Mutating a nanobody against an EsaB/YukD family protein

The target, an EsaB/YukD family protein from unclassified Bacillota, or possibly one domain of it: MNSEKILIEINVAGVNRSFDCIVPRTLPARLLCRGFLELVEQSMGIPFGSYRQALLMSERTGRILSPEQTLDDADIDSGDTLYLV

The starting nanobody: QVQLQESGGGTVQPGGSLKLSCSAAPEFFNNKYNFGWFRQAPGQEREFVAGILEGFFILYYADSVKGRFTISRDNAMNAVYLQMNSVKAEDTAVYYCAARRSRRLSSPADAYRYWGQGTQVTVSS

Backbone model:
Amino acid sequence: MNSEKILIEINVAGVNRSFDCIVPRTLPARLLCRGFLELVEQSMGIPFGSYRQALLMSERTGRILSPEQTLDDADIDSGDTLYLV
Amino acid sequence: QVQLQESGGGTVQPGGSLKLSCSAAPEFFNNKYNFGWFRQAPGQEREFVAGILEGFFILYYADSVKGRFTISRDNAMNAVYLQMNSVKAEDTAVYYCAARRSRRLSSPADAYRYWGQGTQVTVSS
């Protein structure tokens, strides 16, 4: 079954909070980061500007995603955890 | 003026299901608003449950409800839903619907949060 979206866990570094997220496979990491910053503001009340240089790191590989990489490009699988750092 | 209104609360047994609805004016369904569900139990701070990031097509859930709750919306019905399955006693709370303009589509000055009045959910045997 092909899916346009996958289920991943986002761990917000520094506050050690996690969210299950259903996200598009093809969204580049720079847009994912912007989305996750908005998620943090909406869910936790932390101001958007508090994370000016947010990056995504794969728990499984330990690698930081490049700004133009998609989850597919970074070989992120359903159920993987990404850290928002 | 009433901008968001929750409905569908009530009493449900542990392990049961309940579907909450949030009705809003049509202008909230123009692809410029994010939606969320929050809850507050007596003596607790209000906590995030589930949300929709419209500009990014992302759905997200607090860890405490993962695998059990589903957020959705229906633009034709001008409604956002929270399907609650496998409910636990810990899910007892007043549930609030909220909306906010997406930052992707608006300036910070326009980023208000709109809230409903809340609907009580009680999980009891």

The site had two parts. The target's strands contributed Lys5, Glu9 and the run from Ser18 to Pro24, while its helices offered hydrophobic residues such as Leu31, Phe36 and Leu39 alongside the polar Glu38, Glu41 and Gln42. In the starting design, the binder's CDR2 reached across both parts, neighbouring framework residues lay mainly against the strands, and CDR1 and CDR3 faced the polar helical patch.

Nothing here was measured: all structures and binding effects were computed predictions. Residues are numbered sequentially along each chain, not by an antibody scheme. Every mutation was in the binder, and each variant was built on the best design so far and compared with it.

Variant 1 was Phe57→Trp + Tyr60→Ser, both in CDR2. Phe57 hydrogen-bonded through its backbone to the target's Lys5, and Tyr60 rested against the target's Phe19, Cys21 and Leu39. For this variant, the interface was predicted to bind worse, and the starting design stayed. No reliable pose emerged, so there were no new contacts to read. Serine probably left a gap where the ring had bridged strand and helix, although the bulkier tryptophan may also have mattered.

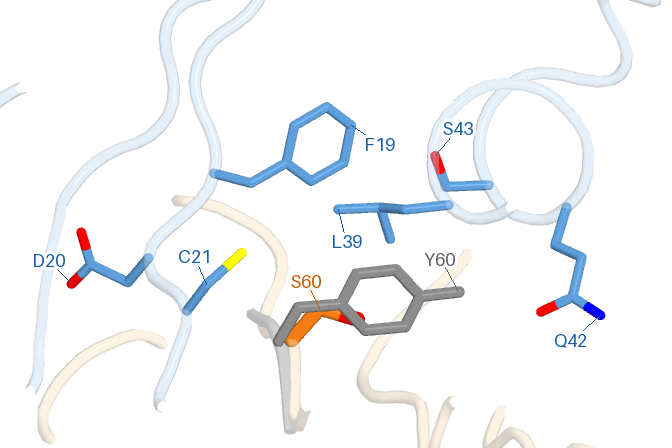
Tyr60→Ser near the target's Phe19, Cys21 and Leu39, with the old side chain in gray, the new one in orange and target residues in blue. These views use one predicted model apiece and draw its polar contacts as dashes; some don't hold up in repeat predictions, and the text doesn't count them.

Variant 2 was Phe56→Tyr + Ser102→Lys. In CDR2, Phe56 lay on the target's Leu27, Leu31, Arg34 and Gly35; in CDR3, Ser102 only grazed the target's Glu38. The predicted bond with the target was weaker than in the starting design, and the pose was uncertain. A hydroxyl may have been awkward on this largely nonpolar patch, or lysine too long for its place, despite the acid nearby.

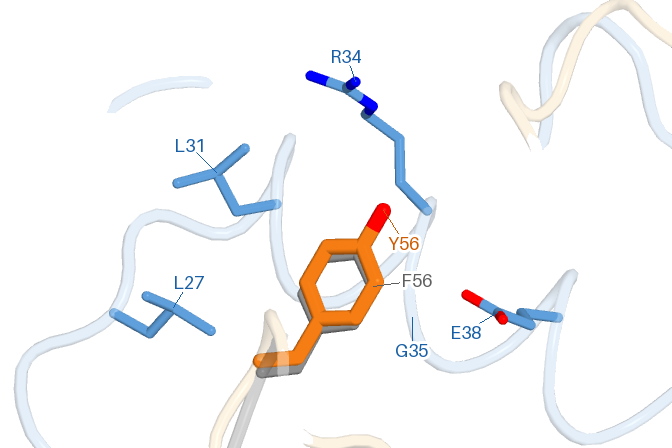
Phe56→Tyr beside the target's Leu27, Leu31, Arg34 and Gly35.

Variant 3 was Ile58→Val, at a CDR2 residue that packed against the target's Val23. Relative to the starting design, this made the nanobody a much poorer predicted binder, with no dependable pose. Valine keeps the branching of isoleucine and lacks just one carbon. The size of the loss suggested a snug hydrophobic fit that the shorter side chain could not fill.

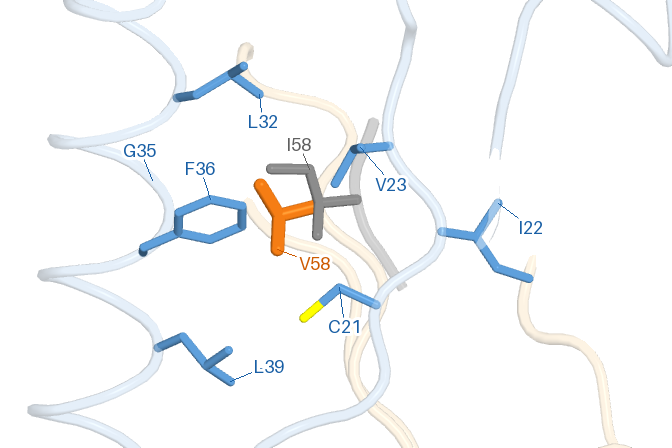
Ile58→Val among the target's Val23, Leu32, Phe36 and Leu39.

Variant 4 was Arg104→Gly + Leu105→Phe, both in CDR3. Arg104 brushed the target's Glu38, and Leu105 had no lasting contact with the target. The binder was now predicted to bind more readily, and this became the best design so far. Gly104 still only brushed Glu38, but Phe105 packed against the target's Leu31. The ring may have added hydrophobic contact while glycine let the loop settle, though their contributions could not be separated.

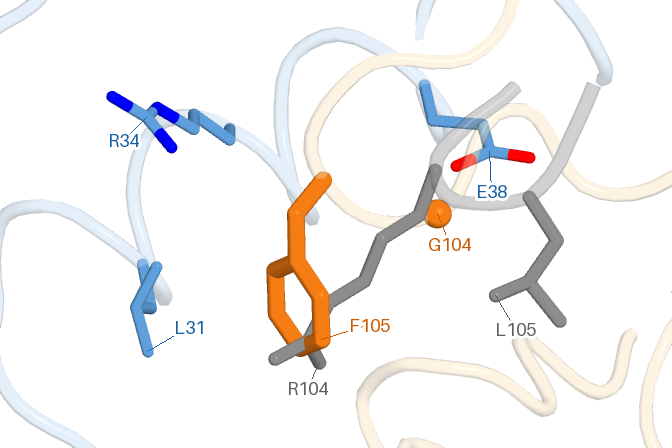
Arg104→Gly + Leu105→Phe near the target's Leu31, Arg34 and Glu38, with the old binder laid onto the new pose.

Variant 5 was Leu59→Glu. This CDR2 leucine paired its backbone with that of the target's Ile22 and also packed against it. The predicted effect on binding was strongly unfavorable, and the binder could not be placed with confidence. Glutamate can make the same backbone hydrogen bond, so the likelier trouble was a charge replacing a nonpolar side chain against Ile22.

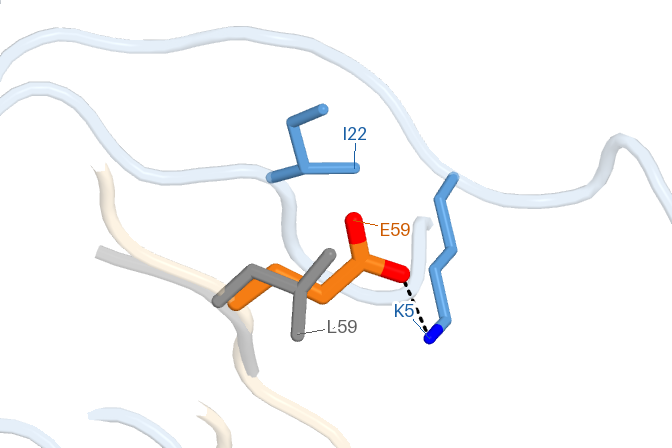
Leu59→Glu beside the target's Lys5 and Ile22.

Variant 6 was Phe56→Thr + Tyr60→Leu. Phe56 still covered the target's Leu27, Leu31, Arg34 and Gly35, while Tyr60 now touched the target's Cys21 and Leu39 and hydrogen-bonded to its Gln42. The pair was computed to reduce affinity sharply, leaving no trustworthy pose. Both CDR2 rings had gone at once. Threonine probably covered too little of the helix, and leucine could not supply the tyrosine's hydrogen bond.

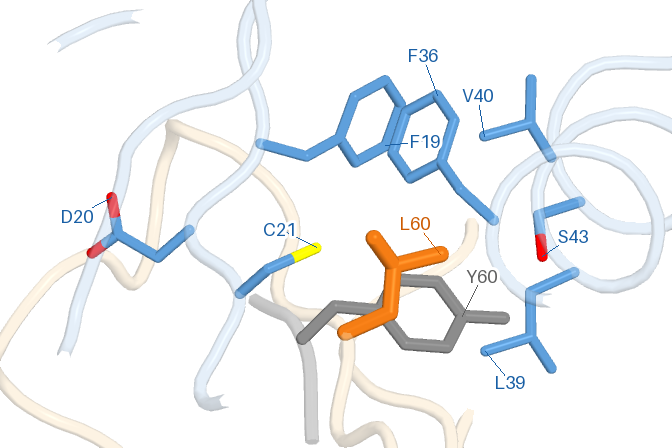
Tyr60→Leu among the target's Phe19, Cys21, Phe36 and Leu39.

Variant 7 was Phe56→Ile + Tyr60→Leu, replacing the same rings, one on the patch around the target's Gly35 and the other against its Cys21, Leu39 and Gln42. For this variant, the interface was predicted to bind far worse, again without a settled pose. A more hydrophobic residue at 56 did not rescue the pair. Flat aromatic shape may have mattered there, but the shared Tyr60→Leu could have explained both results.

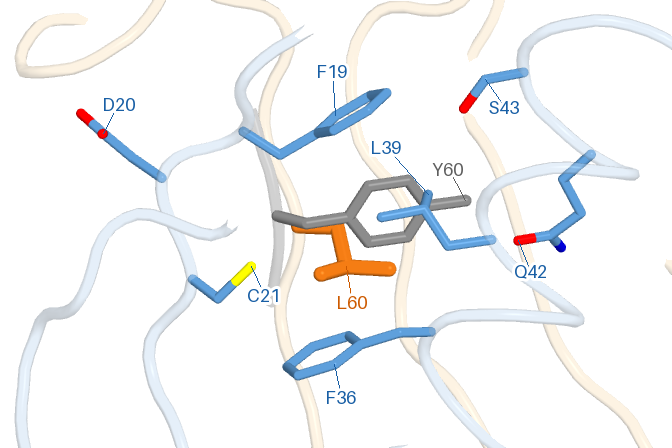
Tyr60→Leu near the target's Phe19, Cys21, Leu39 and Gln42.

Variant 8 was Phe56→Gln + Leu59→Asn. Phe56 sat over the target's Leu31 and Gly35 and their neighbours, and Leu59 ran alongside the target's Ile22. The modelled bond was much weaker than in the best design so far, and no convincing complex formed. Both mutations put polar amides where hydrophobic side chains had packed, a plausible cost at either position.

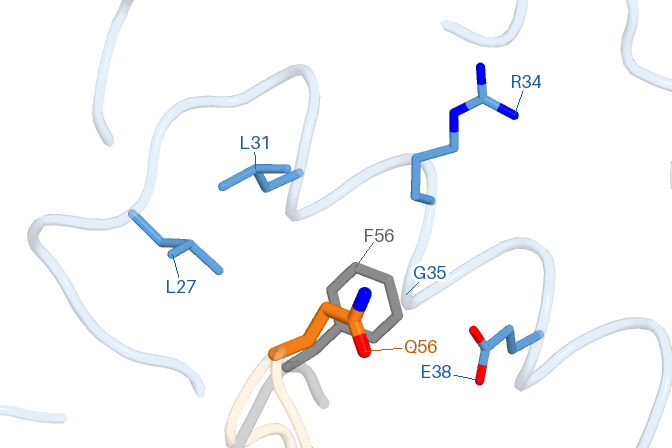
Phe56→Gln beside the target's Leu27, Leu31, Arg34 and Gly35.

Variant 9 was Asn34→Asp + Tyr60→Arg. In CDR1, Asn34 hydrogen-bonded to the target's Glu38 and Gln42, while Tyr60 met the target's Cys21, Leu39 and Gln42. Relative to the best design so far, these made a far poorer predicted binder, whose position was unresolved. Aspartate would have traded a hydrogen-bond donor for a negative charge beside Glu38, and arginine would have brought a charge into mostly nonpolar surroundings. Either could have been responsible.

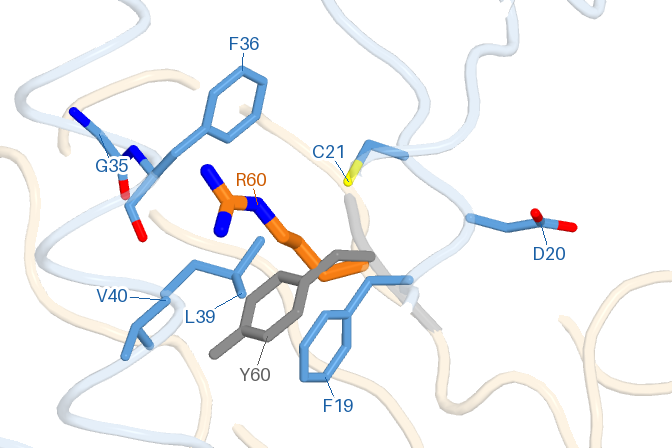
Tyr60→Arg near the target's Phe19, Cys21 and Leu39, with the variant laid onto the earlier design's pose.

Variant 10 was Asn34→Ala + Arg103→Ser. Asn34 hydrogen-bonded to the target's Glu38 and Gln42. Arg103, in CDR3, formed a salt bridge with the target's Glu41, packed against its Glu38 and Phe48, and made a backbone hydrogen bond to Glu38. The binder was now expected to bind much less readily, and it had no reliable pose. The likely reason was that the acidic patch lost side-chain partners from both loops together.

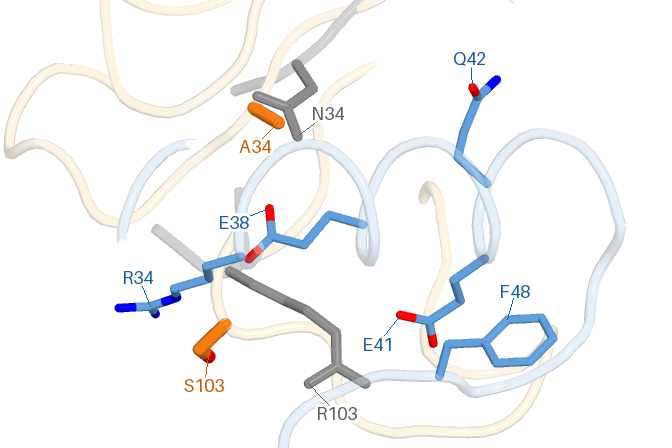
Asn34→Ala + Arg103→Ser near the target's Glu38, Glu41, Gln42 and Phe48.

Variant 11 was Ser107→Ile, at a CDR3 position with no steady hold on the target. The predicted effect was strongly unfavorable, and the pose became uncertain. The contacts did not explain this. A bulky, branched side chain may have disturbed the shape of the loop or crowded the interface.

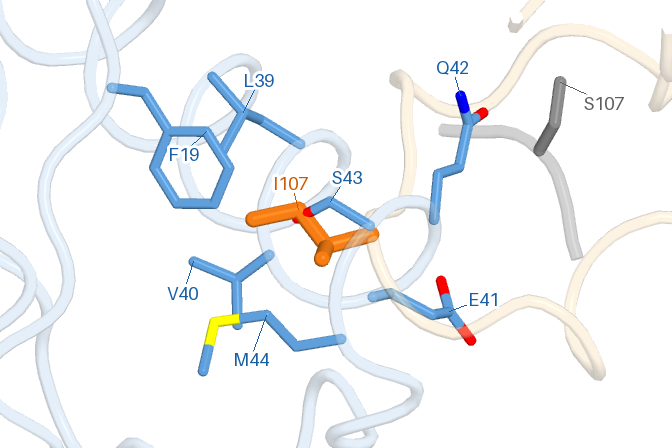
Ser107→Ile with the target's Phe19, Leu39, Gln42 and Ser43, the variant laid onto the earlier design's pose.

Variant 12 was Gly55→Tyr, at a CDR2 residue that made no persistent target contact. This was computed to enhance affinity, and it was carried forward with the mutations at 104 and 105. Tyr55 made no persistent contact either, so the interface offered no direct explanation. Replacing a flexible glycine may have steadied the loop next to Phe56.

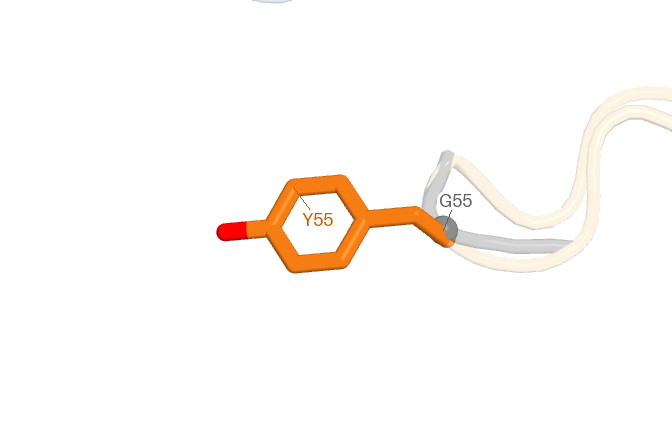
Gly55→Tyr, with no target residue close enough to be drawn.

Variant 13 was Arg103→Gly. In the best design so far, this arginine lay against the target's Glu38 and Glu41 and formed a salt bridge with the latter. For this variant, the interface was predicted to bind worse. Gly103 only skimmed Glu38, the salt bridge was gone, and the binder's Arg113 lost its hydrogen bond to the backbone of the target's Gln42. Here the arginine was tested alone, and it seemed both to match the target's charge and to help position CDR3.

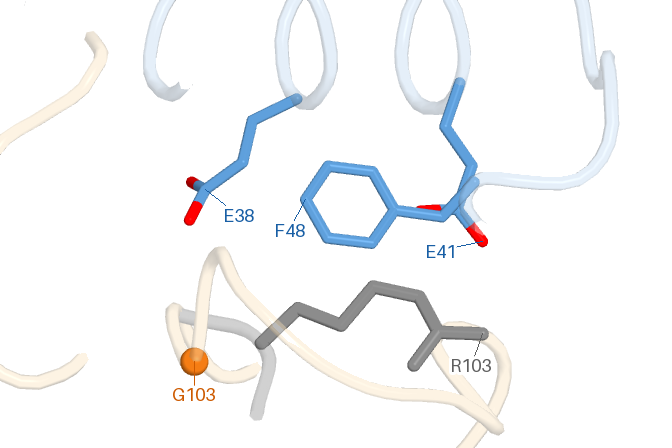
Arg103→Gly beside the target's Glu38, Glu41 and Phe48.

Variant 14 was Ser102→Glu + Ser107→Ile. Ser102 made slight contact with the target's Glu38, and Ser107 had no regular partner on the target. The predicted bond was far weaker than in the best design so far, with no credible pose. Glutamate may have been repelled by the target's Glu38 and Glu41. However, Ser107→Ile had already caused a large predicted loss alone, so this said little about position 102.

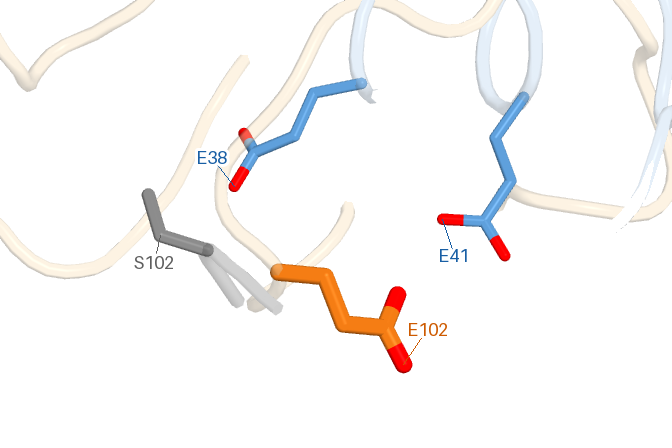
Ser102→Glu near the target's Glu38 and Glu41, with the variant laid onto the earlier design's pose.

Variant 15 was Ser106→Leu, at another CDR3 serine without a stable target contact. Relative to the best design so far, it made a poorer predicted binder. Leu106 found no target partner either, leaving the loss unexplained by contacts. Perhaps the loop simply suited a small polar residue better.

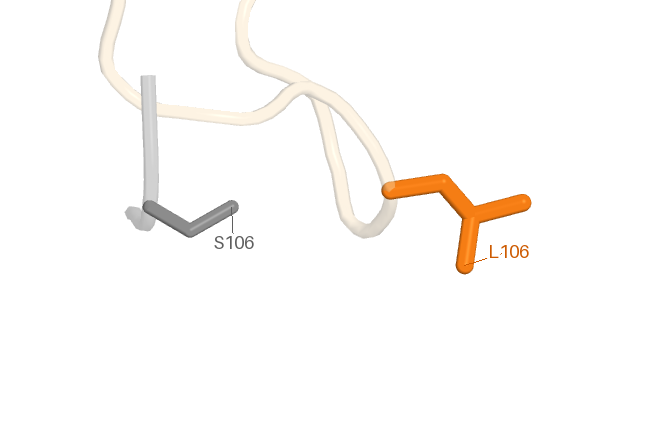
Ser106→Leu, with the old binder laid onto the new pose and no target residue close enough to be drawn.

Variant 16 was Leu53→Glu + Ile58→Leu, both in CDR2. Leu53 rested on the target's Gly35, Glu38 and Leu39, and Ile58 on its Val23 and Phe36. The pair was modelled as greatly reducing affinity, and the binder could not be confidently positioned. Glutamate would have placed a negative charge against a nonpolar surface and next to Glu38. Leucine's different branching may also have spoiled the close fit that valine had hinted at.

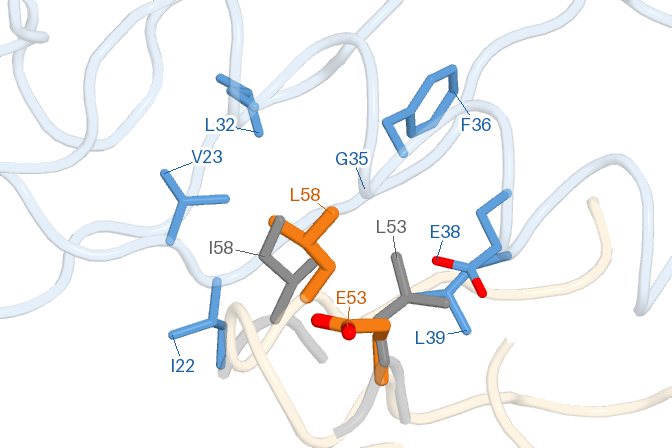
Leu53→Glu + Ile58→Leu among the target's Val23, Gly35, Phe36, Glu38 and Leu39.

Variant 17 was Asn30→Ser + Phe57→Gly. Asn30, in CDR1, had no consistent target contact, and Phe57 hydrogen-bonded through its backbone to the target's Lys5. The binder was now predicted to bind more readily, and both mutations were kept. Ser30 likewise stayed off the target, while Gly57 retained the bond to Lys5. The ring thus appeared dispensable, and glycine may have eased the CDR2 turn, but neither mutation was tested alone.

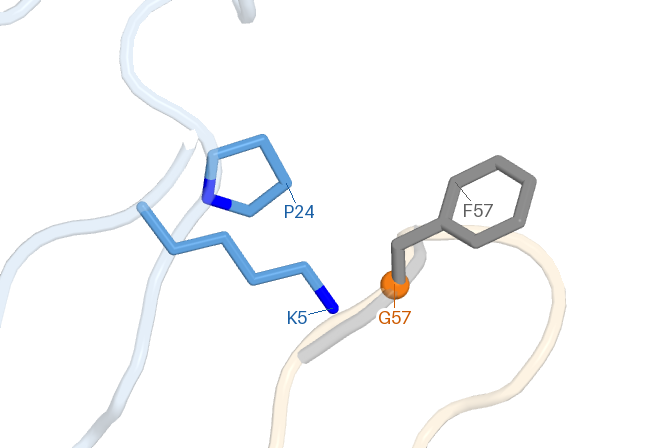
Phe57→Gly beside the target's Lys5 and Pro24.

The best design overall carried Asn30→Ser + Gly55→Tyr + Phe57→Gly + Arg104→Gly + Leu105→Phe, and was predicted to bind far better than the start, with a confidently modelled interface. In that model, Gly104 made backbone hydrogen bonds to the target's Arg34 and Glu38, while the packing of Phe105 on the target's Leu31 was no longer among the steady contacts.

Its sequence: QVQLQESGGGTVQPGGSLKLSCSAAPEFFSNKYNFGWFRQAPGQEREFVAGILEYFGILYYADSVKGRFTISRDNAMNAVYLQMNSVKAEDTAVYYCAARRSRGFSSPADAYRYWGQGTQVTVSS

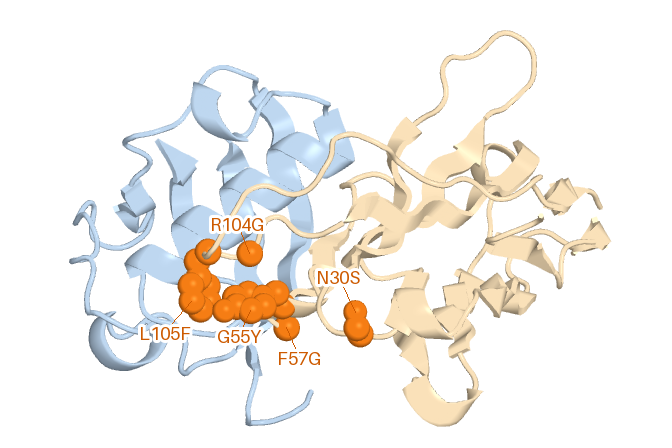
The whole final complex, with the target in pale blue, the binder in pale orange and the side chains that differ from the start as orange spheres.

So what did this target want? The predictions favored a closely fitted hydrophobic CDR2: Leu53 and Phe56 on the target's helix around Gly35, Ile58 against its Val23 and Phe36, Leu59 on its Ile22, and Tyr60 across its Phe19, Cys21 and Leu39. The evidence was cleanest for Ile58 and Leu59, which were mutated alone. Backbone hydrogen bonds from binder positions 57, 59 and 61 held the target's strands. The framework's Phe48, on the target's Phe19 and Ser43, and Lys66, paired with its Glu9, added support but went untested.

At the acidic patch, the predictions favored hydrogen-bond donors and positive charge, with the binder's Asn34 and Ser102 meeting Glu38, and Arg100 and Arg103 pairing with Glu41. They argued against shrinking the CDR2 packing residues or making them polar, removing Arg103, or putting bulky hydrophobic residues at 106 and 107, and more tentatively against adding acids near Glu38. The predicted gains came from changing side chains that had little direct hold on the target, while those that carried the interface stayed in place.